The site on TusB, a sulfurtransferase complex subunit from Gammaproteobacteria, poses a mixed chemical problem. A helix presents largely nonpolar side chains, while a nearby strand offers polar backbone groups among charged, polar and aromatic residues. The binder, a nanobody, has to suit both surfaces at once.

Target sequence: MILHTINKPAALRLCEKLIQADDQVILIEEGVYLANTDMPGEVSVICTDAMARGWDVGDVKQIDYAEFVSLTVQAEKVCNWF

Starting nanobody: QVQLVESGGGLVQAGGSLRLSCAVSGRIFGIEMSGWFRQAPGKEREFVATIEEESGSTLYADSVKGRFTISRDTAKNMVFLQMNSLKIEDTALYYCAVLMVVEYDPGKPQIIEWYWGQGTQVTVSS

This is the structural model for those sequences.
Amino acid sequence: MILHTINKPAALRLCEKLIQADDQVILIEEGVYLANTDMPGEVSVICTDAMARGWDVGDVKQIDYAEFVSLTVQAEKVCNWF
Amino acid sequence: QVQLVESGGGLVQAGGSLRLSCAVSGRIFGIEMSGWFRQAPGKEREFVATIEEESGSTLYADSVKGRFTISRDTAKNMVFLQMNSLKIEDTALYYCAVLMVVEYDPGKPQIIEWYWGQGTQVTVSS
Repeated sequence: MILHTINKPAALRLCEKLIQADDQVILIEEGVYLANTDMPGEVSVICTDAMARGWDVGDVKQIDYAEFVSLTVQAEKVCNWF
Repeated sequence: QVQLVESGGGLVQAGGSLRLSCAVSGRIFGIEMSGWFRQAPGKEREFVATIEEESGSTLYADSVKGRFTISRDTAKNMVFLQMNSLKIEDTALYYCAVLMVVEYDPGKPQIIEWYWGQGTQVTVSS
């Protein structure tokens, strides 16, 4: 599985056509504002970043840092988009 | 090429302490995170502790909180795990690991990857 992180809405244009349907996508920092938008892949949000920004992520799965570390260990490749 | 070498494992009685060390050497481009993981016989490898390079923020598995402390010496590229109040359940092969930047070009994604040591055995006896 390929893991992508997206740290701001503008970074989506760099990666949206490269993300496959079964890839994992983690929204971090300002990337949380992409929650509940039309996104490729299996999307999750870092819960502390959403809370810090007061952003309602709706039904999008939220994960903590322990889950994030676990995903980076399982991933075949980790791609960070800025 | 990166090498991770663990040391400090051994046999200890329950309630005792051990300090694990990990020396990181070779071509080190950029470390995002360092950590300790463990694998007991017949079980999957599990997370024990991590420390973020830039912030120094630490994270611990619930099973070791209050007993284990991760630390690092960035000048010497060393990572440590102080293990106190050891239990029989802590018996495992302990791995040092670092999450390193392996590719970074402007306009492309940053690629990061875990690198692993060979492990050091910790055995806790009653």

All structures and binding effects described here are computed, and none is measured. Numbering runs sequentially along each chain rather than following an antibody scheme, and every substitution is in the binder.

At the start, binder residues 109 to 112, in the CDR3 loop, lie along the target strand from Lys77 to Trp81. The binder's Met33, Phe37, Leu59, Trp114 and Trp116 cover the target helix from Tyr65 to Val73.

## Round 1: Positions 111 and 112

With proline in place of Ile111 and threonine in place of Ile112, the complex is likely far looser than with the starting design. Ile111 originally rests on target Lys77 and Cys79, and Ile112 forms a backbone hydrogen bond with target Val78. The variant cannot be placed reliably, so contacts offer no explanation, though proline generally fits strands poorly.

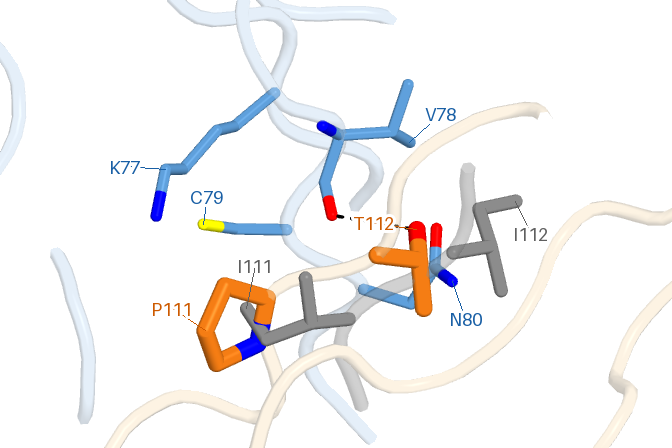
Proline at 111 and threonine at 112 near target Lys77, Val78, Cys79 and Asn80, with old side chains gray, new ones orange and target residues blue. These views use one predicted model apiece and draw its polar contacts as dashes; the text follows the consensus of the predictions, so the two can differ.

## Round 2: Positions 105 and 112

For the binder carrying isoleucine in place of Asp105 and leucine in place of Ile112, predicted association is on par with the starting design. Position 105 makes no lasting contact either way. Leucine keeps isoleucine's backbone bond and packing with target Val78, as befits a similar nonpolar side chain.

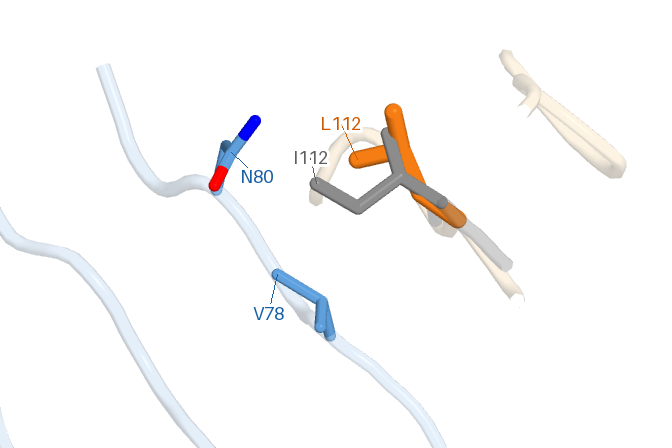
Leucine at 112 with target Val78 and Asn80.

## Round 3: Position 108

With arginine in place of Lys108, predicted affinity holds steady. Lysine has no stable contact here, and the equally charged arginine only grazes target Trp81.

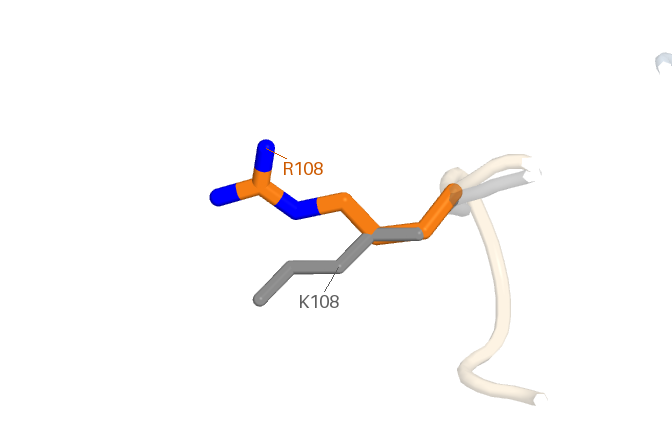
Arginine at 108, with no target residue close enough to draw.

## Round 4: Position 110

Serine in place of Gln110 is a large predicted regression. The backbone bond to target Asn80 survives, but glutamine's side-chain hydrogen bond to Asn80 and its packing on target Phe82 disappear. In this version of the loop, serine apparently cannot replace them.

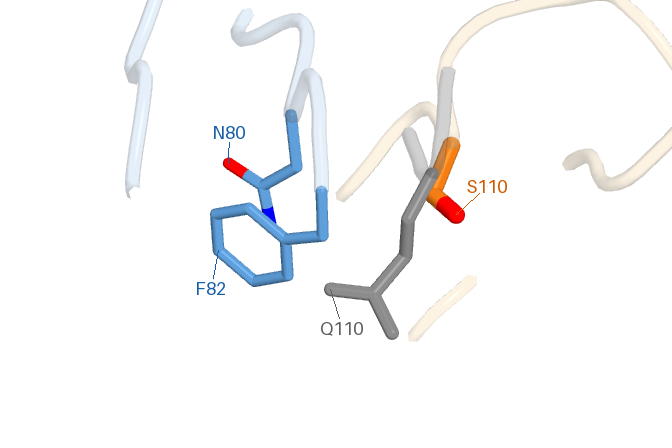
Serine at 110 with target Asn80 and Phe82.

## Round 5: Position 112

If the binder takes lysine in place of Ile112, the complex is expected to form less readily. Lysine keeps the backbone bond to target Val78 but stops packing against it. It hydrogen-bonds to target Asn80 instead, while binder Gln110 loses its side-chain bond there. Nonpolar cover for Val78 seems worth more than this exchange.

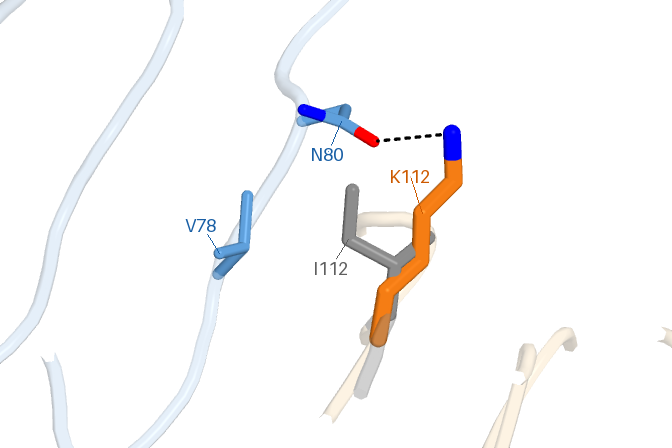
Lysine at 112 with target Val78 and Asn80.

## Round 6: Positions 109, 111 and 112

With valine in place of Pro109, tyrosine in place of Ile111 and phenylalanine in place of Ile112, the complex is likely looser. Both rings keep their predecessors' contacts, and binder Lys108 gains a backbone bond to target Phe82. However, position 109 leaves target Cys79, and binder Gln110 loses its side-chain bond to target Asn80. No single substitution can be blamed.

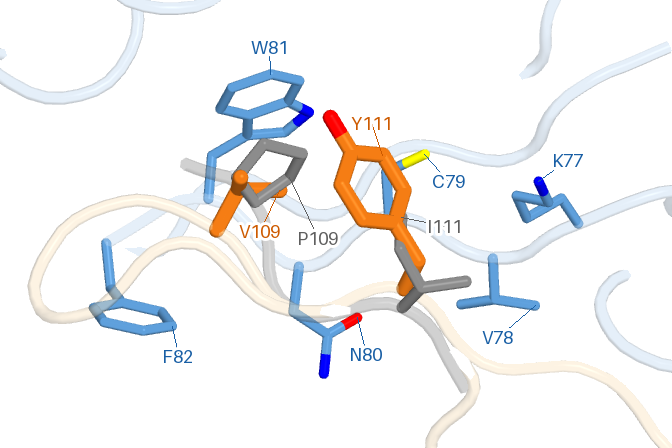
Tyrosine at 111 and valine at 109 along target Lys77 through Phe82.

## Round 7: Positions 111 and 112

With lysine in place of Ile111 and leucine in place of Ile112, association is predicted to be disfavored. Both keep the old contacts, and binder Glu113 gains a salt bridge to target Lys77, but binder Gln110 slips off target Phe82. Since leucine is tolerated in round 2, suspicion falls on the lysine, which brings positive charge beside Lys77.

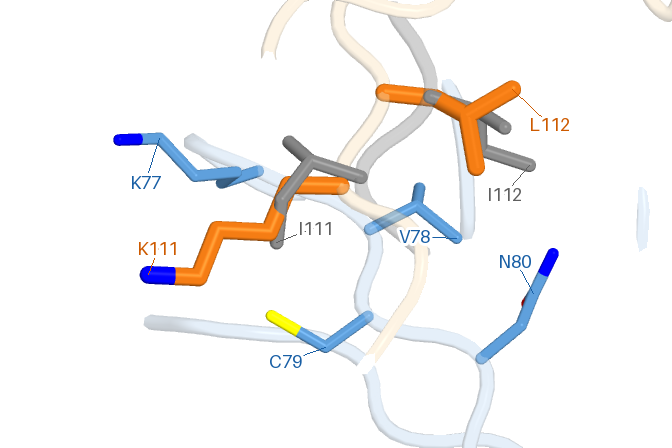
Lysine at 111 and leucine at 112 with target Lys77, Val78, Cys79 and Asn80.

## Round 8: Positions 59 and 111

With phenylalanine in place of Leu59 and glycine in place of Ile111, predicted affinity falls sharply. Phenylalanine retains target Tyr65 but loses Ala66, and glycine has no side chain to lay on target Lys77 and Cys79. New helix contacts from binder Phe47 and Thr50 apparently cannot compensate.

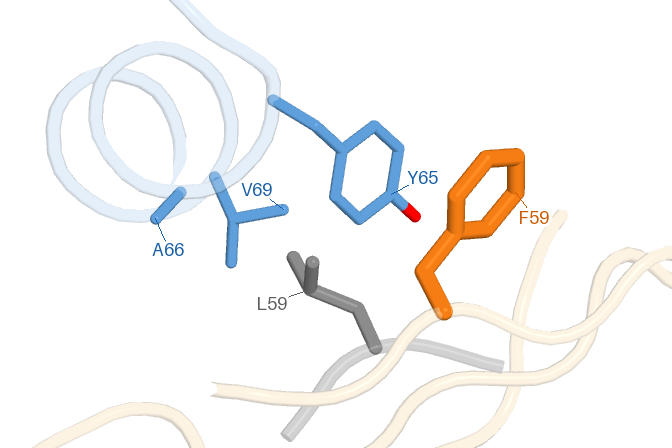
Phenylalanine at 59 with target Tyr65, Ala66 and Val69.

## Round 9: Position 109

Phenylalanine in place of Pro109 is a predicted improvement. It gives up target Cys79 but stays on target Trp81, a natural partner for a nonpolar ring. Binder Gln110 now packs on target Asn80 without its side-chain bond, while binder Tyr104 packs on target Phe82 and binder Lys108 bonds to Phe82 through the backbone. Valine at 109 accompanies that same bond in round 6, so removing proline may let the strand pairing extend. This becomes the best design so far.

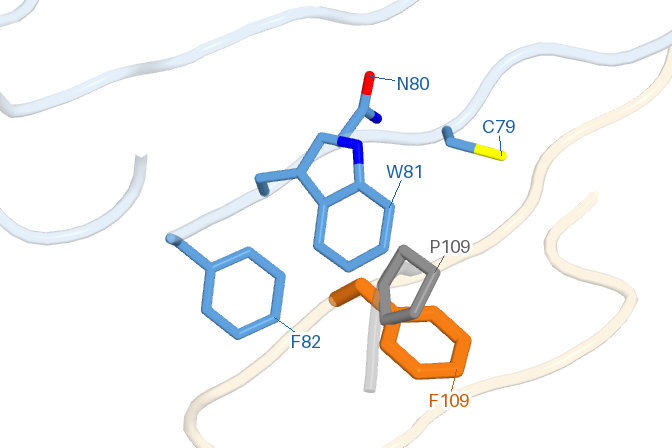
Phenylalanine at 109 with target Cys79, Asn80, Trp81 and Phe82.

## Round 10: Positions 110 and 112

If the binder takes serine in place of Gln110 and leucine in place of Ile112, the complex is expected to form more readily. Serine gives up packing on target Asn80 and Phe82 but adds a side-chain hydrogen bond to Asn80, while leucine preserves the contacts with target Val78. The contrast with round 4 suggests that serine depends on its neighbors, perhaps because binder Tyr104 and Lys108 now engage Phe82. Both substitutions are carried forward.

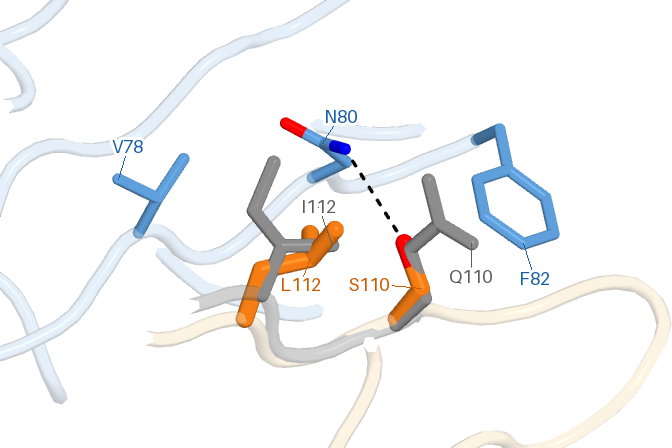
Serine at 110 and leucine at 112 with target Val78, Asn80 and Phe82.

## Round 11: Positions 99 and 107

With phenylalanine in place of Leu99 and methionine in place of Gly107, the complex is likely no different from that of the best design so far. Phenylalanine packs on target Thr72 and Val78, where leucine only brushes Val78, and position 107 still just skims target Phe82. Binder Leu112 and Tyr104 lose their packing, which may cancel any gain.

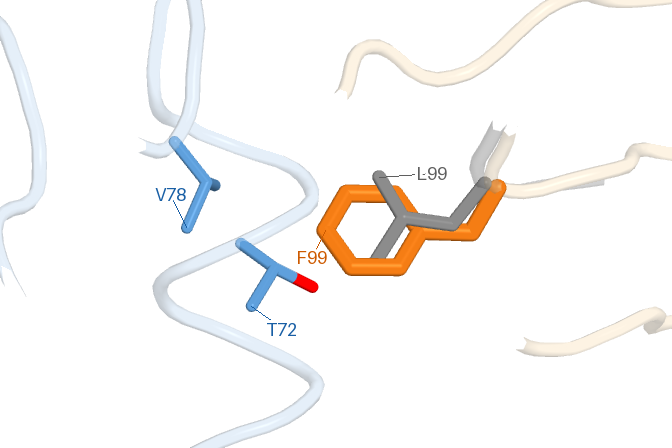
Phenylalanine at 99 with target Thr72 and Val78.

## Round 12: Positions 50, 52 and 113

With isoleucine in place of Thr50, tryptophan in place of Glu52 and leucine in place of Glu113, association is predicted to be favored. Isoleucine turns a glancing contact with target Val69 into packing. Tryptophan covers target Tyr65 and Val69, where glutamate has no steady partner, and leucine stays on target Lys77. Fuller burial of the nonpolar helix is a plausible cause, though no substitution is isolated. All three join the best design so far.

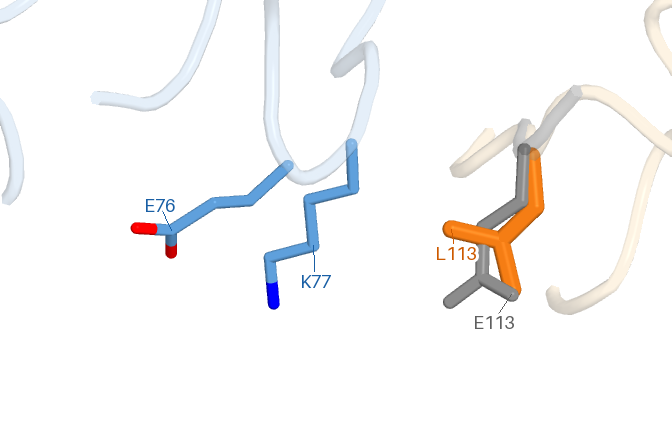
Leucine at 113 with target Glu76 and Lys77.

## Round 13: Position 113

With arginine in place of Leu113, predicted affinity is essentially unchanged. Arginine still lies against target Lys77 and adds a hydrogen bond to the backbone of target Glu76. The position seems tolerant of charge, and leucine stays.

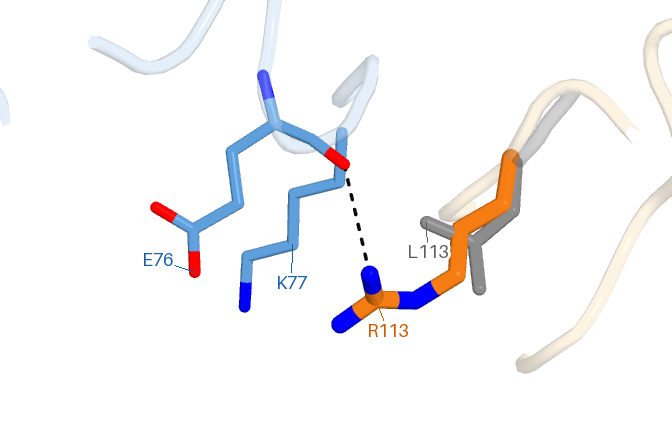
Arginine at 113 with target Glu76 and Lys77.

## Round 14: Positions 109, 110 and 111

Glutamate in place of Phe109, glutamine in place of Ser110 and threonine in place of Ile111 together make a large predicted regression. Positions 109 and 111 still touch target Trp81 and Lys77, but with more polar groups that probably bury less favorably. Glutamine reaches target Phe82 as binder Tyr104 leaves it, and binder Lys108 approaches the like charge of target Lys8.

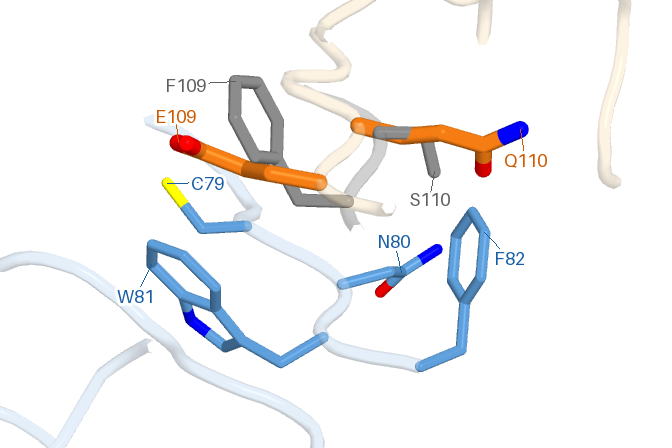
Glutamine at 110 and glutamate at 109 with target Cys79, Asn80, Trp81 and Phe82.

## Round 15: Positions 108, 112 and 113

If the binder takes leucine in place of Lys108, proline in place of Leu112 and methionine in place of Leu113, the complex is expected to form far less readily. Leucine keeps lysine's contacts with target Leu14 and Phe82, while methionine leaves target Lys77. Proline is the likeliest cause: it has no amide hydrogen to donate, and the backbone bond to target Val78 vanishes.

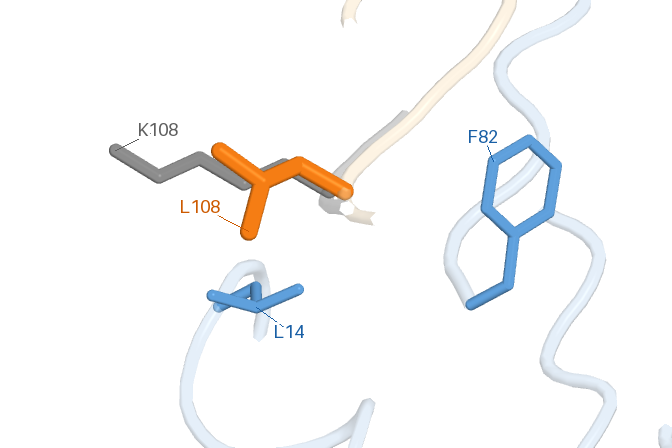
Leucine at 108 with target Leu14 and Phe82.

## Round 16: Positions 32, 33 and 59

With histidine in place of Glu32, alanine in place of Met33 and phenylalanine in place of Leu59, the complex is likely much looser. Position 32 loses a hydrogen bond to target Asn80, and position 33 leaves target Val69 and Thr72. Phenylalanine keeps leucine's partners, but binder Ile50 and Trp52 lose their hold on the helix, suggesting a broad disturbance of the packing.

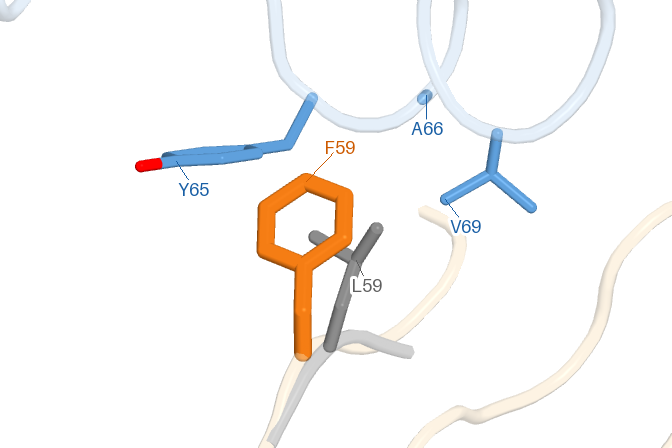
Phenylalanine at 59 with target Tyr65, Ala66 and Val69.

## Round 17: Positions 33 and 104

With leucine in place of Met33 and aspartate in place of Tyr104, predicted association is on par with the best design so far. Position 33 lets go of target Val69 and Thr72, and position 104 of target Phe82. These contacts seem dispensable, so losing those of Met33 probably does not explain round 16 alone.

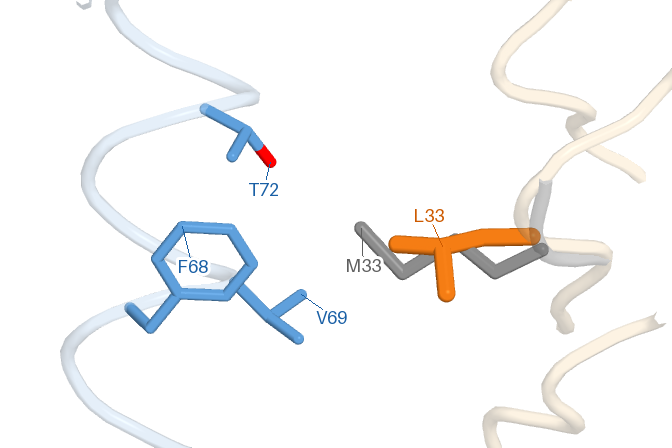
Leucine at 33 with target Phe68, Val69 and Thr72.

## Round 18: Positions 107, 109 and 112

With serine in place of Gly107, tyrosine in place of Phe109 and arginine in place of Leu112, predicted affinity falls. The first two leave their contacts unchanged. Arginine keeps the backbone bond but shifts its side chain from target Val78 to Asn80, and binder Glu32 loses its bond to Asn80. The echo of round 5 points toward arginine.

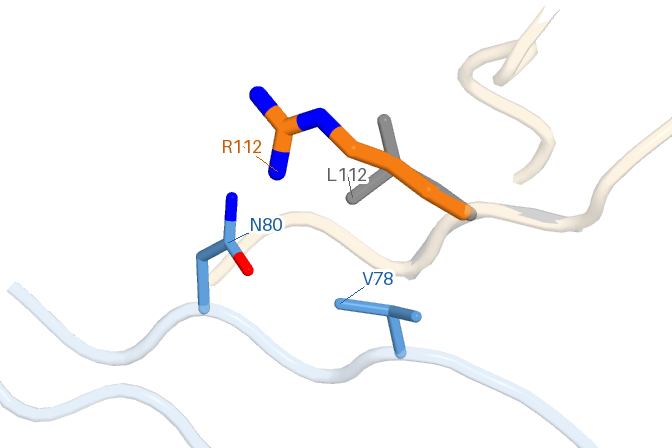
Arginine at 112 with target Val78 and Asn80.

## Round 19: Positions 108 and 109

Valine in place of Lys108 and valine in place of Phe109 bring no predicted change. Val108 trades target Leu14 for Trp81 and keeps the backbone bond to target Phe82, while Val109 packs on target Cys79 and Trp81. A ring at 109 therefore seems optional in this setting.

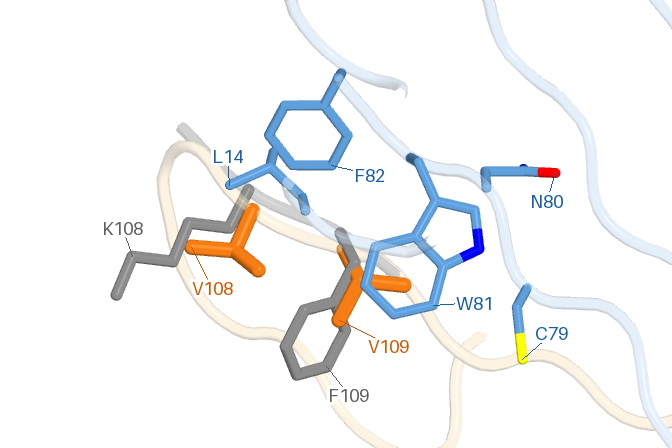
Valines at 108 and 109 with target Leu14, Cys79, Asn80, Trp81 and Phe82.

## What the target asks of a binder

The best design overall comes from round 12 and carries Ile50, Trp52, Phe109, Ser110, Leu112 and Leu113. It is predicted to bind far better than the starting design, with a confidently modelled interface.

Final nanobody: QVQLVESGGGLVQAGGSLRLSCAVSGRIFGIEMSGWFRQAPGKEREFVAIIWEESGSTLYADSVKGRFTISRDTAKNMVFLQMNSLKIEDTALYYCAVLMVVEYDPGKFSILLWYWGQGTQVTVSS

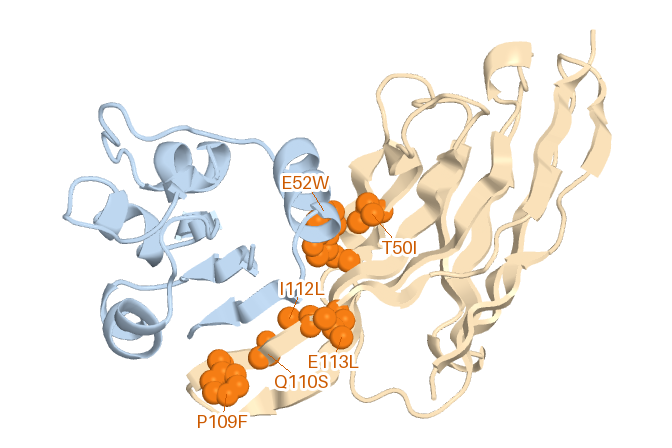
The whole final complex, with the target pale blue, the binder pale orange and side chains that differ from the start as orange spheres.

Along the strand, the predictions favor backbone hydrogen bonds from binder positions 108, 110 and 112 to target Phe82, Asn80 and Val78. They favor a nonpolar side chain at 109 against target Trp81, isoleucine at 111 against target Lys77, and leucine or isoleucine at 112 against Val78. Serine suits 110 when accompanied by Phe109 and Leu112, while the side chains at 108 and 113 have more freedom.

On the helix, they favor broad nonpolar cover: binder Ile50, Trp52 and Leu59 over target Tyr65, Ala66 and Val69, and binder Phe37, Trp114 and Trp116 around target Val73, with Trp114 also hydrogen-bonding to target Thr72.

They disfavor proline at 111 or 112, positive charge at 112, and designs that replace Ile111 or Leu59, although most of that evidence comes from combined substitutions.